# Designing a nanobody against a DUF695 protein

The target is a DUF695 domain-containing protein from Pseudomonadota.

Target sequence: MIIQKQRTWLTANTEHEGFPIYFRRPDVRVAEFESLRPKYPVLLAVKHQLSQVKDNGLPEADYNDTLAPLDAALTDSFRDETDGLVALVETFAGKRTYYVYLASTFDTDNFMSGIAARFPQESLAWKRHDDPAWRLFNGYATDFGFA

Starting nanobody, numbered sequentially along the chain: QVQLVESGGGLVQAGGSLRLSCAASGRSLGNYIIGWFRQAPGKEREIVGAIEWLLGGTYYADSVRGRVTISRDYAQNTVYLQMNSLKPEDTAVYYCAAKHDDYDGPVSEPEKYRYWGQGTQVTVSS

Predicted starting complex, target first:
């Protein structure tokens, strides 16, 4: 029996270096992080270069609405947490970055090639990192006071 | 606030090699670009090269291309500048600096970098 995970997504906004920064993240309790971390030791960082941005670096509203299918393709693929978890989504200064923690067996290049093929008008770059300690996520949690 | 500390400078013979380190602390480097700059006596600060912290892409100034390599150690939060085949004209104070990847302007412009280390002296004797 597979138990479907259905998490509330938390949003936060603040300023960083004088510009607005927005975060979305799943509601994950501290004890849950300790159980998730050993399962997902790989970080996939996906950087989306936004093509239509306001002076403050946030996407123009109409353009942002058009990004819903791409956002869903990246976030919904890990909703059941079978292969991983989207731990954080950051929108700042002209970029949206997805931080996805994954099982070591997950084929990141195959996944991202499929995403890129579906959204050829969007500028995407990505990199796989070994991050078994979740150091990048924990750094953001400390810096911005969440988790 | 990002704090940057360079190390590894010193005196070296022409033709030799040095590896400089830039240790970062204070906050996550995320979507930062880390640049290596140098300033020789009487000259303006100039770029040596840069690296995207998250994605690993690199840029090198033409004057040093083929002789330097920039790399990073994700676990140690550290960026390295490996310099080979050193020449007396490489004598300078070397700085690491950080800016957001999404910051306007080329990676070569020092005024676009918000955080700077104190510098480390490299002296290449003939």
């Amino acid at each position: 029996m597979i138990i479907q995970k259905q998490r509330t997504w938390l949003t936060a906004n603040t300023e960083h270096e004088g510009f607005p920064i927005y975060f979305r993240r799943p509601d994950v309790r501290v004890a849950e992080f300790e159980s998730l971390r050993p399962k997902y030791p790989v970080l996939l960082a996906v950087k989306h270069q936004l093509s239509q941005v306001k002076d403050n670096g946030l996407p123009e509203a109409d353009y942002n609405d058009t990004l819903a299918p791409l956002d869903a393709a990246l976030t919904d693929s890990f909703r059941d947490e079978t292969d991983g978890l989207v731990a954080l989504v950051e929108t700042f200064a002209g970029k949206r970055t997805y931080y996805v923690y994954l099982a070591s067996t997950f084929d990141t290049d195959n996944f991202m090639s499929g995403i890129a093929a579906r959204f050829p008008q969007e500028s995407l770059a990505w990199k796989r990192h070994d991050d078994p300690a979740w150091r990048l996520f924990n750094g953001y949690a400390t810096d911005f006071g969440f988790a | 606030q990002v704090q940057l500390v360079e190390s590894g400078g010193g005196l070296v013979q022409a033709g030799g090699s040095l590896r400089l380190s830039c240790a970062a602390s204070g906050r996550s480097l995320g979507n930062y670009i880390i640049g290596w700059f140098r300033q020789a006596p009487g000259k303006e600060r100039e770029i040596v090269g840069a690296i995207e912290w998250l994605l690993g892409g690199t840029y090198y100034a033409d004057s040093v291309r083929g002789r330097v390599t920039i790399s990073r150690d994700y676990a140690q939060n550290t960026v390295y500048l490996q310099m080979n085949s050193l020449k007396p004209e490489d004598t300078a104070v070397y700085y690491c600096a950080a800016k957001h990847d999404d910051y306007d302007g080329p990676v070569s412009e020092p005024e676009k970098y918000r955080y700077w280390g104190q510098g480390t002296q490299v002296t290449v004797s003939s």

All structures and binding effects here are computed predictions, not measurements.

## Step 1

What do the binder replacements L55H and R114K do?

Result: Predicted binding is reduced. In the starting design, CDR2's L55 rests against target K47 and W126, and CDR3's R114 forms a salt bridge with target E17. The variant cannot be placed reliably, so its contacts are unknown.

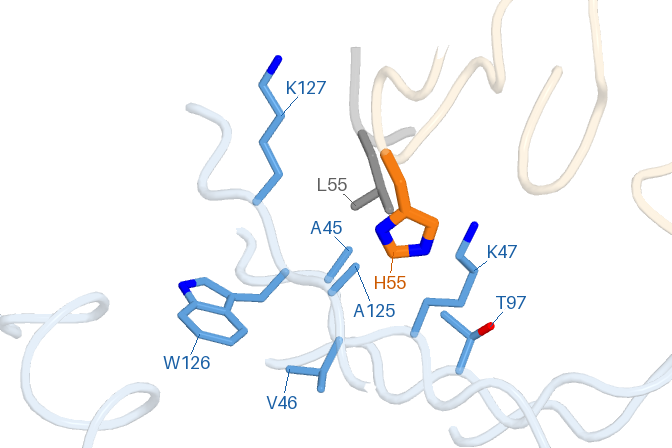
L55H near target K47 and W126, with the old side chain gray, the new one orange and target residues blue. Dashes in these pictures mark polar contacts in a single prediction; the text counts only contacts that most of the models share.

## Step 2

How do D101S and D102K in CDR3 fare?

Result: They are computed to be unfavorable. D101 paired with target K47 and K95, while D102 touched target A93. No dependable pose emerges, but a more positive loop plausibly suits those lysines poorly.

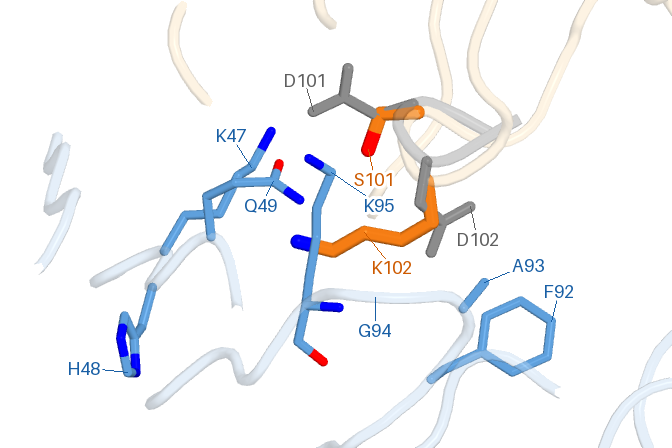
D101S and D102K overlaid on the earlier pose, near target K47, A93 and K95.

## Step 3

What follows from H100R and Y103L in CDR3?

Result: The modelled interface improves, making this the running best. R100 keeps histidine's contact with target F92, reaches target H16 and forms a salt bridge with target E90. Where Y103 had no stable partner, leucine lies against target F19, G57 and A93. Charge pairing and nonpolar packing may both contribute.

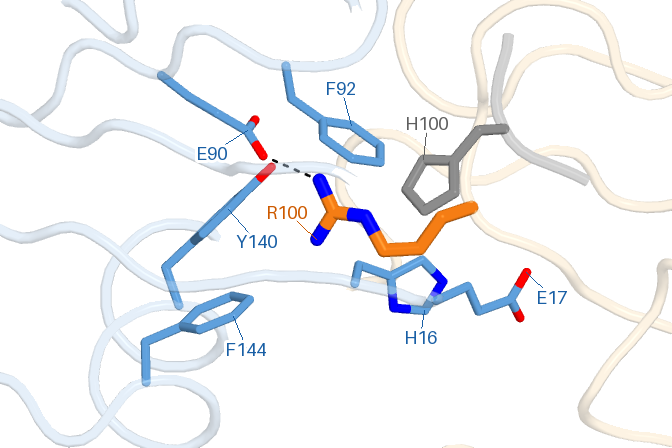
H100R beside target H16, E90 and F92.

## Step 4

What happens with G30T in CDR1 and D101G in CDR3?

Result: They are expected to reduce affinity. Threonine turns a marginal contact into packing against target Y140 and a hydrogen bond to target D143. Glycine, however, gives up the salt bridges to target K47 and K95. The pose shifts, and binder N31 loses hydrogen bonds.

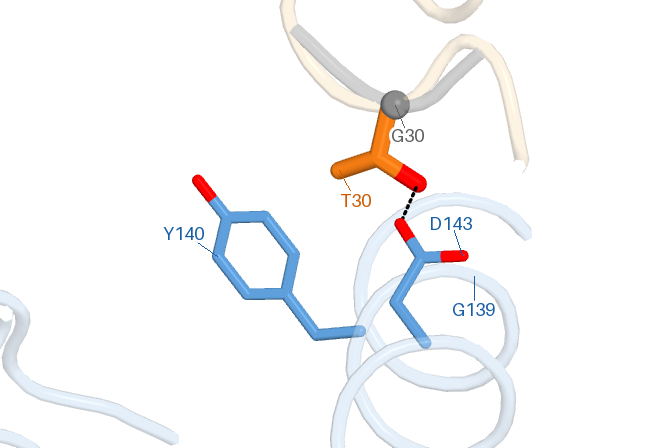
G30T near target Y140 and D143, with the old binder overlaid on the new pose.

## Step 5

What is the effect of N31Y, W53M and D102T, one in each CDR?

Result: Predicted binding is improved, and all three are carried forward. Y31 trades asparagine's hydrogen bonds with target K47, E90, T97 and Y99 for packing against helical Y140 and a hydrogen bond to D143. T102 removes a negative charge near target E17 and meets target F19 and F92. M53, replacing an unengaged tryptophan, only grazes target H129. Binder E52 takes over from D101 in pairing with target K47.

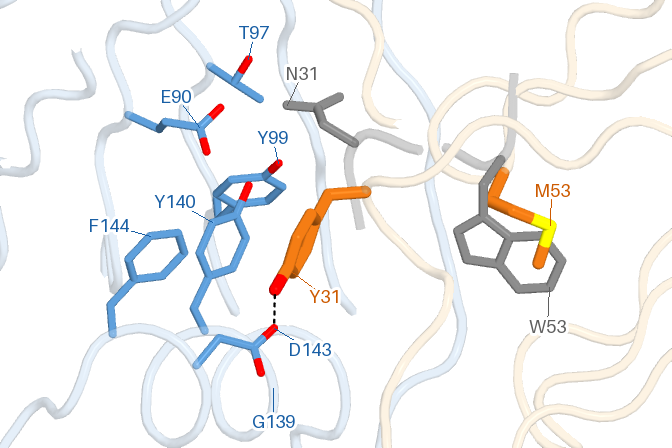
N31Y and W53M, with target E90, Y140 and D143.

## Step 6

What if Y31N and R100H restore the starting residues?

Result: The modelled interface deteriorates sharply. N31 regains hydrogen bonds to target K47, E90 and T97 but abandons Y140 and D143. H100 touches target E17 and F92 without bridging to E90. The longer side chains seem to reach more useful partners.

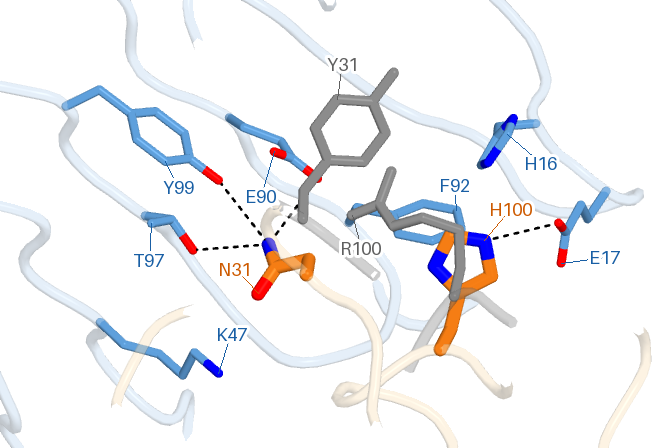
Y31N and R100H among target E17, K47, E90 and F92.

## Step 7

How do L55M in CDR2 and Y115L in CDR3 compare with the running best?

Result: They are expected to enhance affinity, and both are kept. Methionine retains leucine's contacts with target K47 and W126 and adds A45 and A125, perhaps because its flexible chain fits these strands better. Y115 only skimmed target E17, and L115 has no lasting contact, while binder R114 regains its salt bridge to E17.

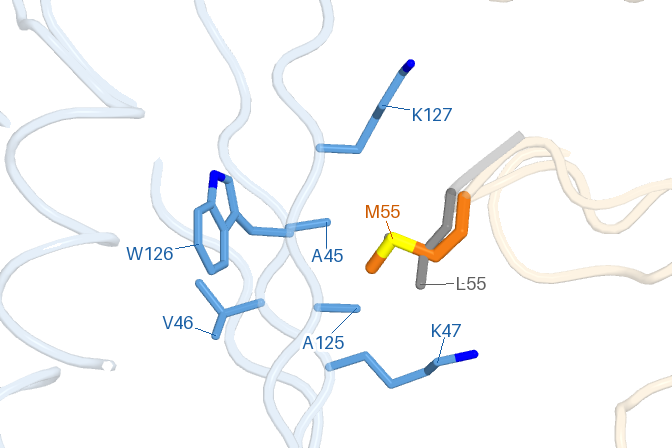
L55M against target A45, K47, A125 and W126.

## Step 8

What comes of Y31F, L54A and T102I?

Result: Predicted binding is greatly reduced. Phenylalanine lacks the hydroxyl of Y31, which hydrogen-bonded to target D143 and the G139 backbone. Alanine shortens CDR2's L54, which lay against target A45 and Y99, and isoleucine enlarges T102 beside target F19. Without a reliable pose, the cause remains uncertain.

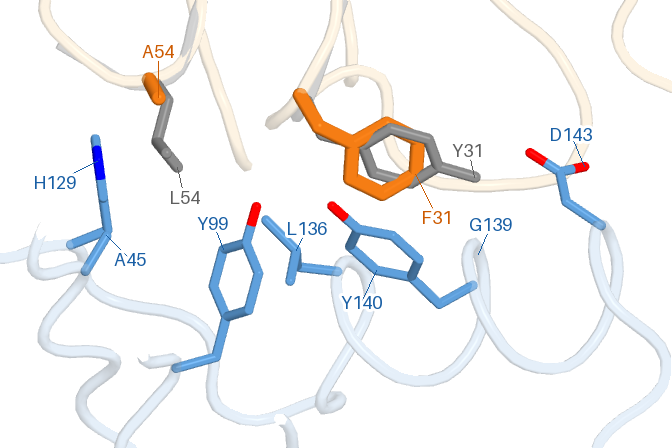
Y31F and L54A overlaid on the earlier pose, near target A45, Y99 and D143.

## Step 9

What do Y32S in CDR1 and E52T and M53F in CDR2 change?

Result: They are computed to be strongly unfavorable. Y32's hydrogen bond to target D143 and E52's salt bridge to target K47 disappear, and none of the new residues engages the target steadily. Binder Y31 also loses its hold on target G139 and Y140.

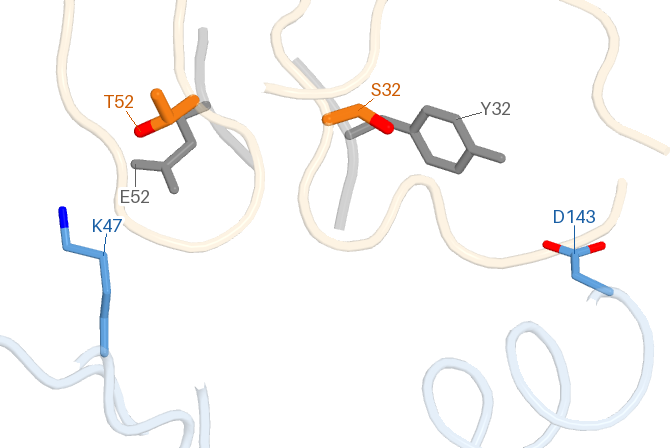
Y32S and E52T with target K47 and D143.

## Step 10

How does the design respond to S28Y, E52A and D104N?

Result: A large drop in affinity is expected. S28 touched target R135, E52 paired with target K47, and D104 leaned on target F19. The variant has no trustworthy pose, though added bulk in CDR1 or lost negative charge could be responsible.

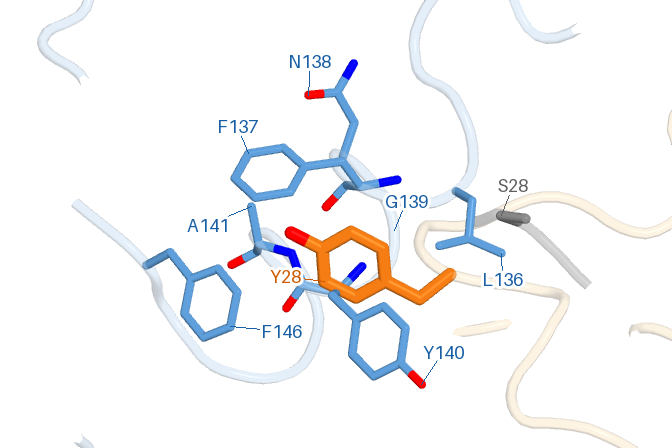
S28Y overlaid on the earlier pose, near target L136, G139 and Y140.

## Step 11

What about M55L, R100Y and L103A?

Result: The modelled interface deteriorates markedly. Leucine no longer reaches target A45 and A125. Y100 still meets target H16 and F92, even hydrogen-bonding to H16, but has no charge to pair with E90. The small A103 loses touch with target F19 and A93.

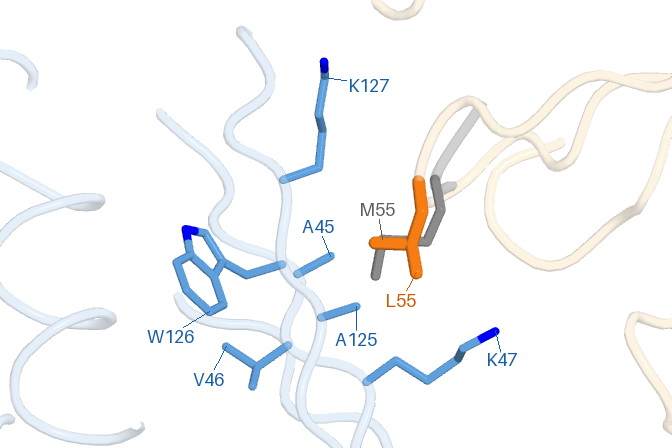
M55L beside target A45, K47, A125 and W126.

## Step 12

Where do R100W and T102V lead?

Result: Predicted binding is much reduced. Tryptophan keeps contact with target H16 but loses F92 and the E90 salt bridge. Valine sits against target F92 and A93 instead of F19. In CDR1, binder Y31 and Y32 also lose hydrogen bonds.

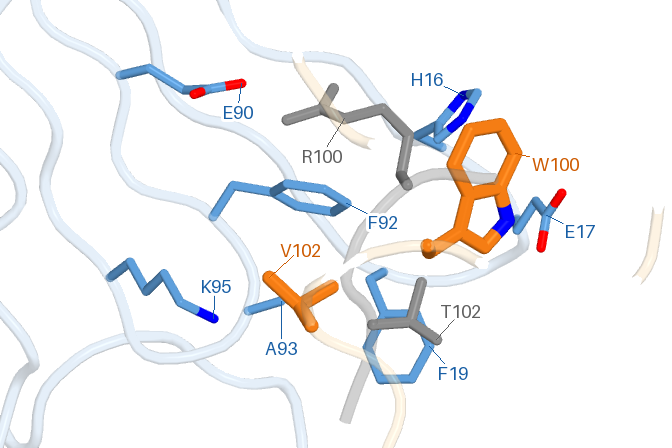
R100W and T102V among target H16, F19, E90 and F92.

## Step 13

How do M55E and T102S affect binding?

Result: They are computed to be highly unfavorable, and the pose moves. Glutamate leaves methionine's site on target A45, K47, A125 and W126 for K127, suggesting that this patch prefers a nonpolar group despite its lysine. Serine, lacking threonine's methyl group, loses target F19.

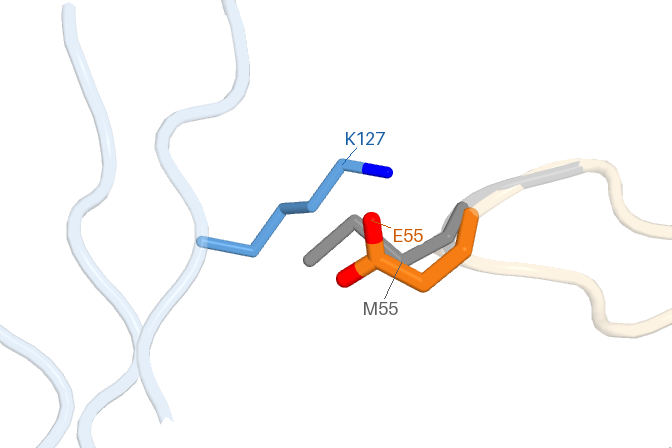
M55E near target K127, with the old binder overlaid on the new pose.

## Step 14

What happens when CDR3 takes D101L and D104T?

Result: The pair is expected to reduce affinity substantially. D101 held target K95 through packing, a backbone hydrogen bond and a salt bridge, and D104 touched target F19. Leucine cannot pair with a charge, but the variant's placement is too uncertain to confirm that explanation.

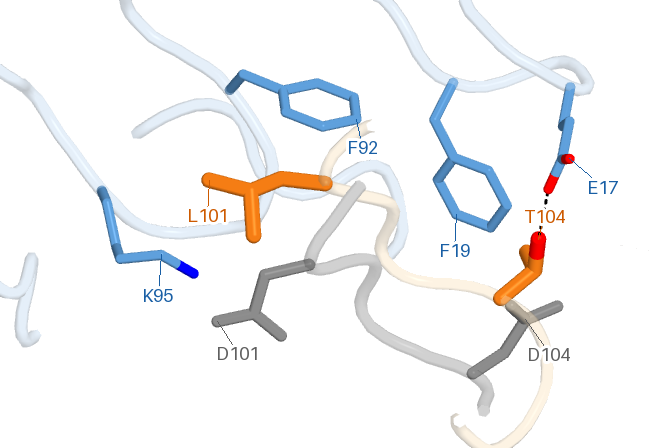
D101L and D104T with target F19 and K95.

## Step 15

What do L103E and D104E do to the interface?

Result: The modelled interface deteriorates severely. E103 replaces leucine's packing against target F19 and A93 with a charge near target E17, where repulsion is likely. E104 leaves F19 and merely brushes A93. Binder Y31 and Y32 lose hydrogen bonds as well.

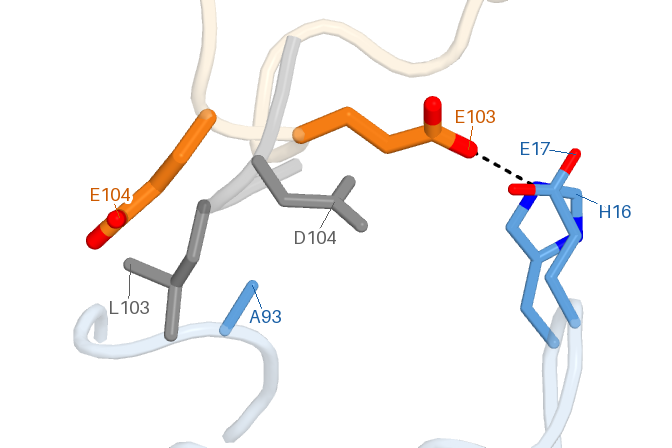
L103E and D104E near target E17 and A93, with the old binder overlaid on the new pose.

## Step 16

How do D101S, T102G and R114K perform together?

Result: Predicted binding is reduced. S101 loses the salt bridge to target K95, while G102 exchanges contact with target F19 for a backbone hydrogen bond to K95. K114 stays positive yet scarcely reaches target E17, so arginine's shape may matter for that salt bridge.

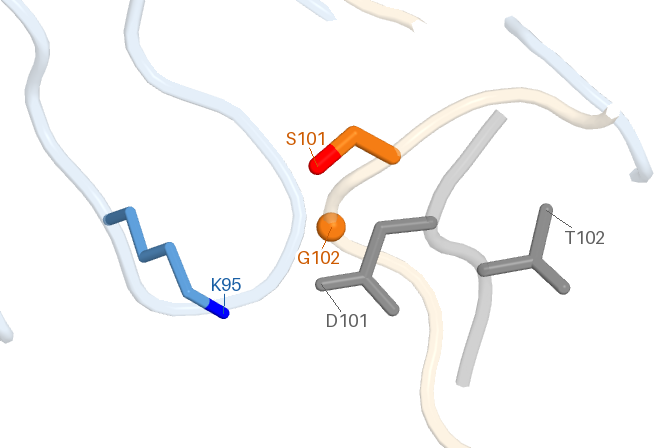
D101S and T102G near target K95, with the old binder overlaid on the new pose.

## Step 17

What is the outcome of L54Y and R100I?

Result: They are computed to be very unfavorable. Tyrosine may crowd leucine's site against target A45 and Y99, and isoleucine cannot reproduce arginine's salt bridge to target E90. Both explanations are tentative, since no convincing pose is found.

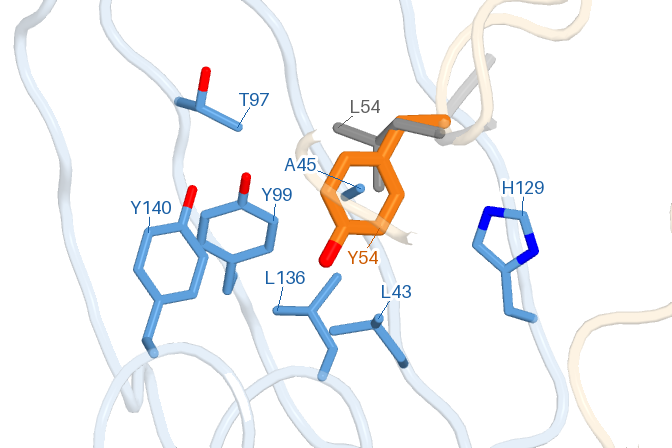
L54Y overlaid on the earlier pose, near target A45, Y99 and H129.

## Step 18

What do S28R and Y31F in CDR1 bring?

Result: Predicted binding falls steeply, and the new contacts cannot be established. S28 touched target R135, which might repel an arginine. F31 lacks the hydroxyl that presumably let Y31 hydrogen-bond to target G139 and D143.

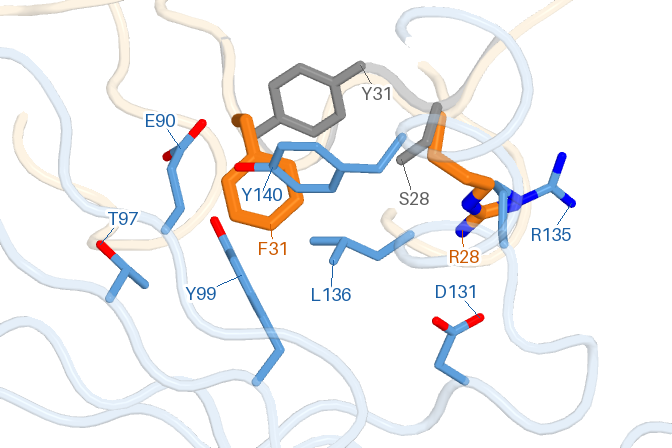
S28R and Y31F overlaid on the earlier pose, near target R135 and Y140.

## What does this target want from a binder?

The best design comes from step 7 and carries N31Y, W53M, L55M, H100R, D102T, Y103L and Y115L. Its predicted binding is far better than the start's, and its interface is modelled with confidence.

Final sequence: QVQLVESGGGLVQAGGSLRLSCAASGRSLGYYIIGWFRQAPGKEREIVGAIEMLMGGTYYADSVRGRVTISRDYAQNTVYLQMNSLKPEDTAVYYCAAKRDTLDGPVSEPEKYRLWGQGTQVTVSS

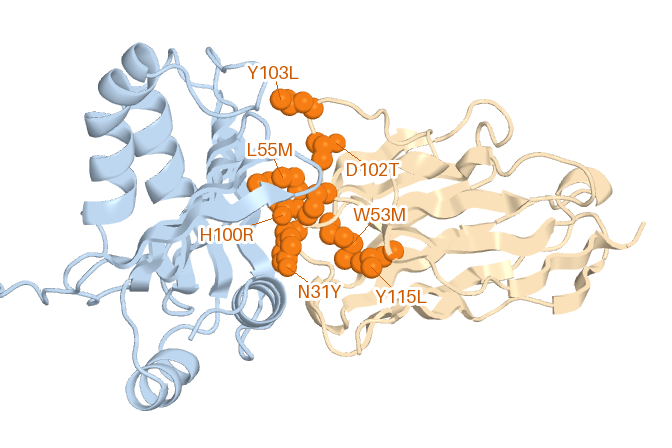
The final complex, with the target pale blue, the binder pale orange and side chains that differ from the start as orange spheres.

Because the replacements came in groups, preferences at single positions are inferences. The predictions favor matched charges: binder R100 with target E90, D101 with target K95, E52 with target K47, and R114 with target E17. In CDR1, they favor tyrosines at 31 and 32 that hydrogen-bond to the target helix at D143.

For packing, they favor leucine at binder position 54 and methionine at 55 against the target strands around A45, with threonine at 102 and leucine at 103 against target F19.

They disfavor designs that remove those salt bridges or tyrosine hydroxyls, put glutamate at 55 or 103, or place a bulky residue at 28. The better modelled designs add packing while keeping the target's charged residues paired.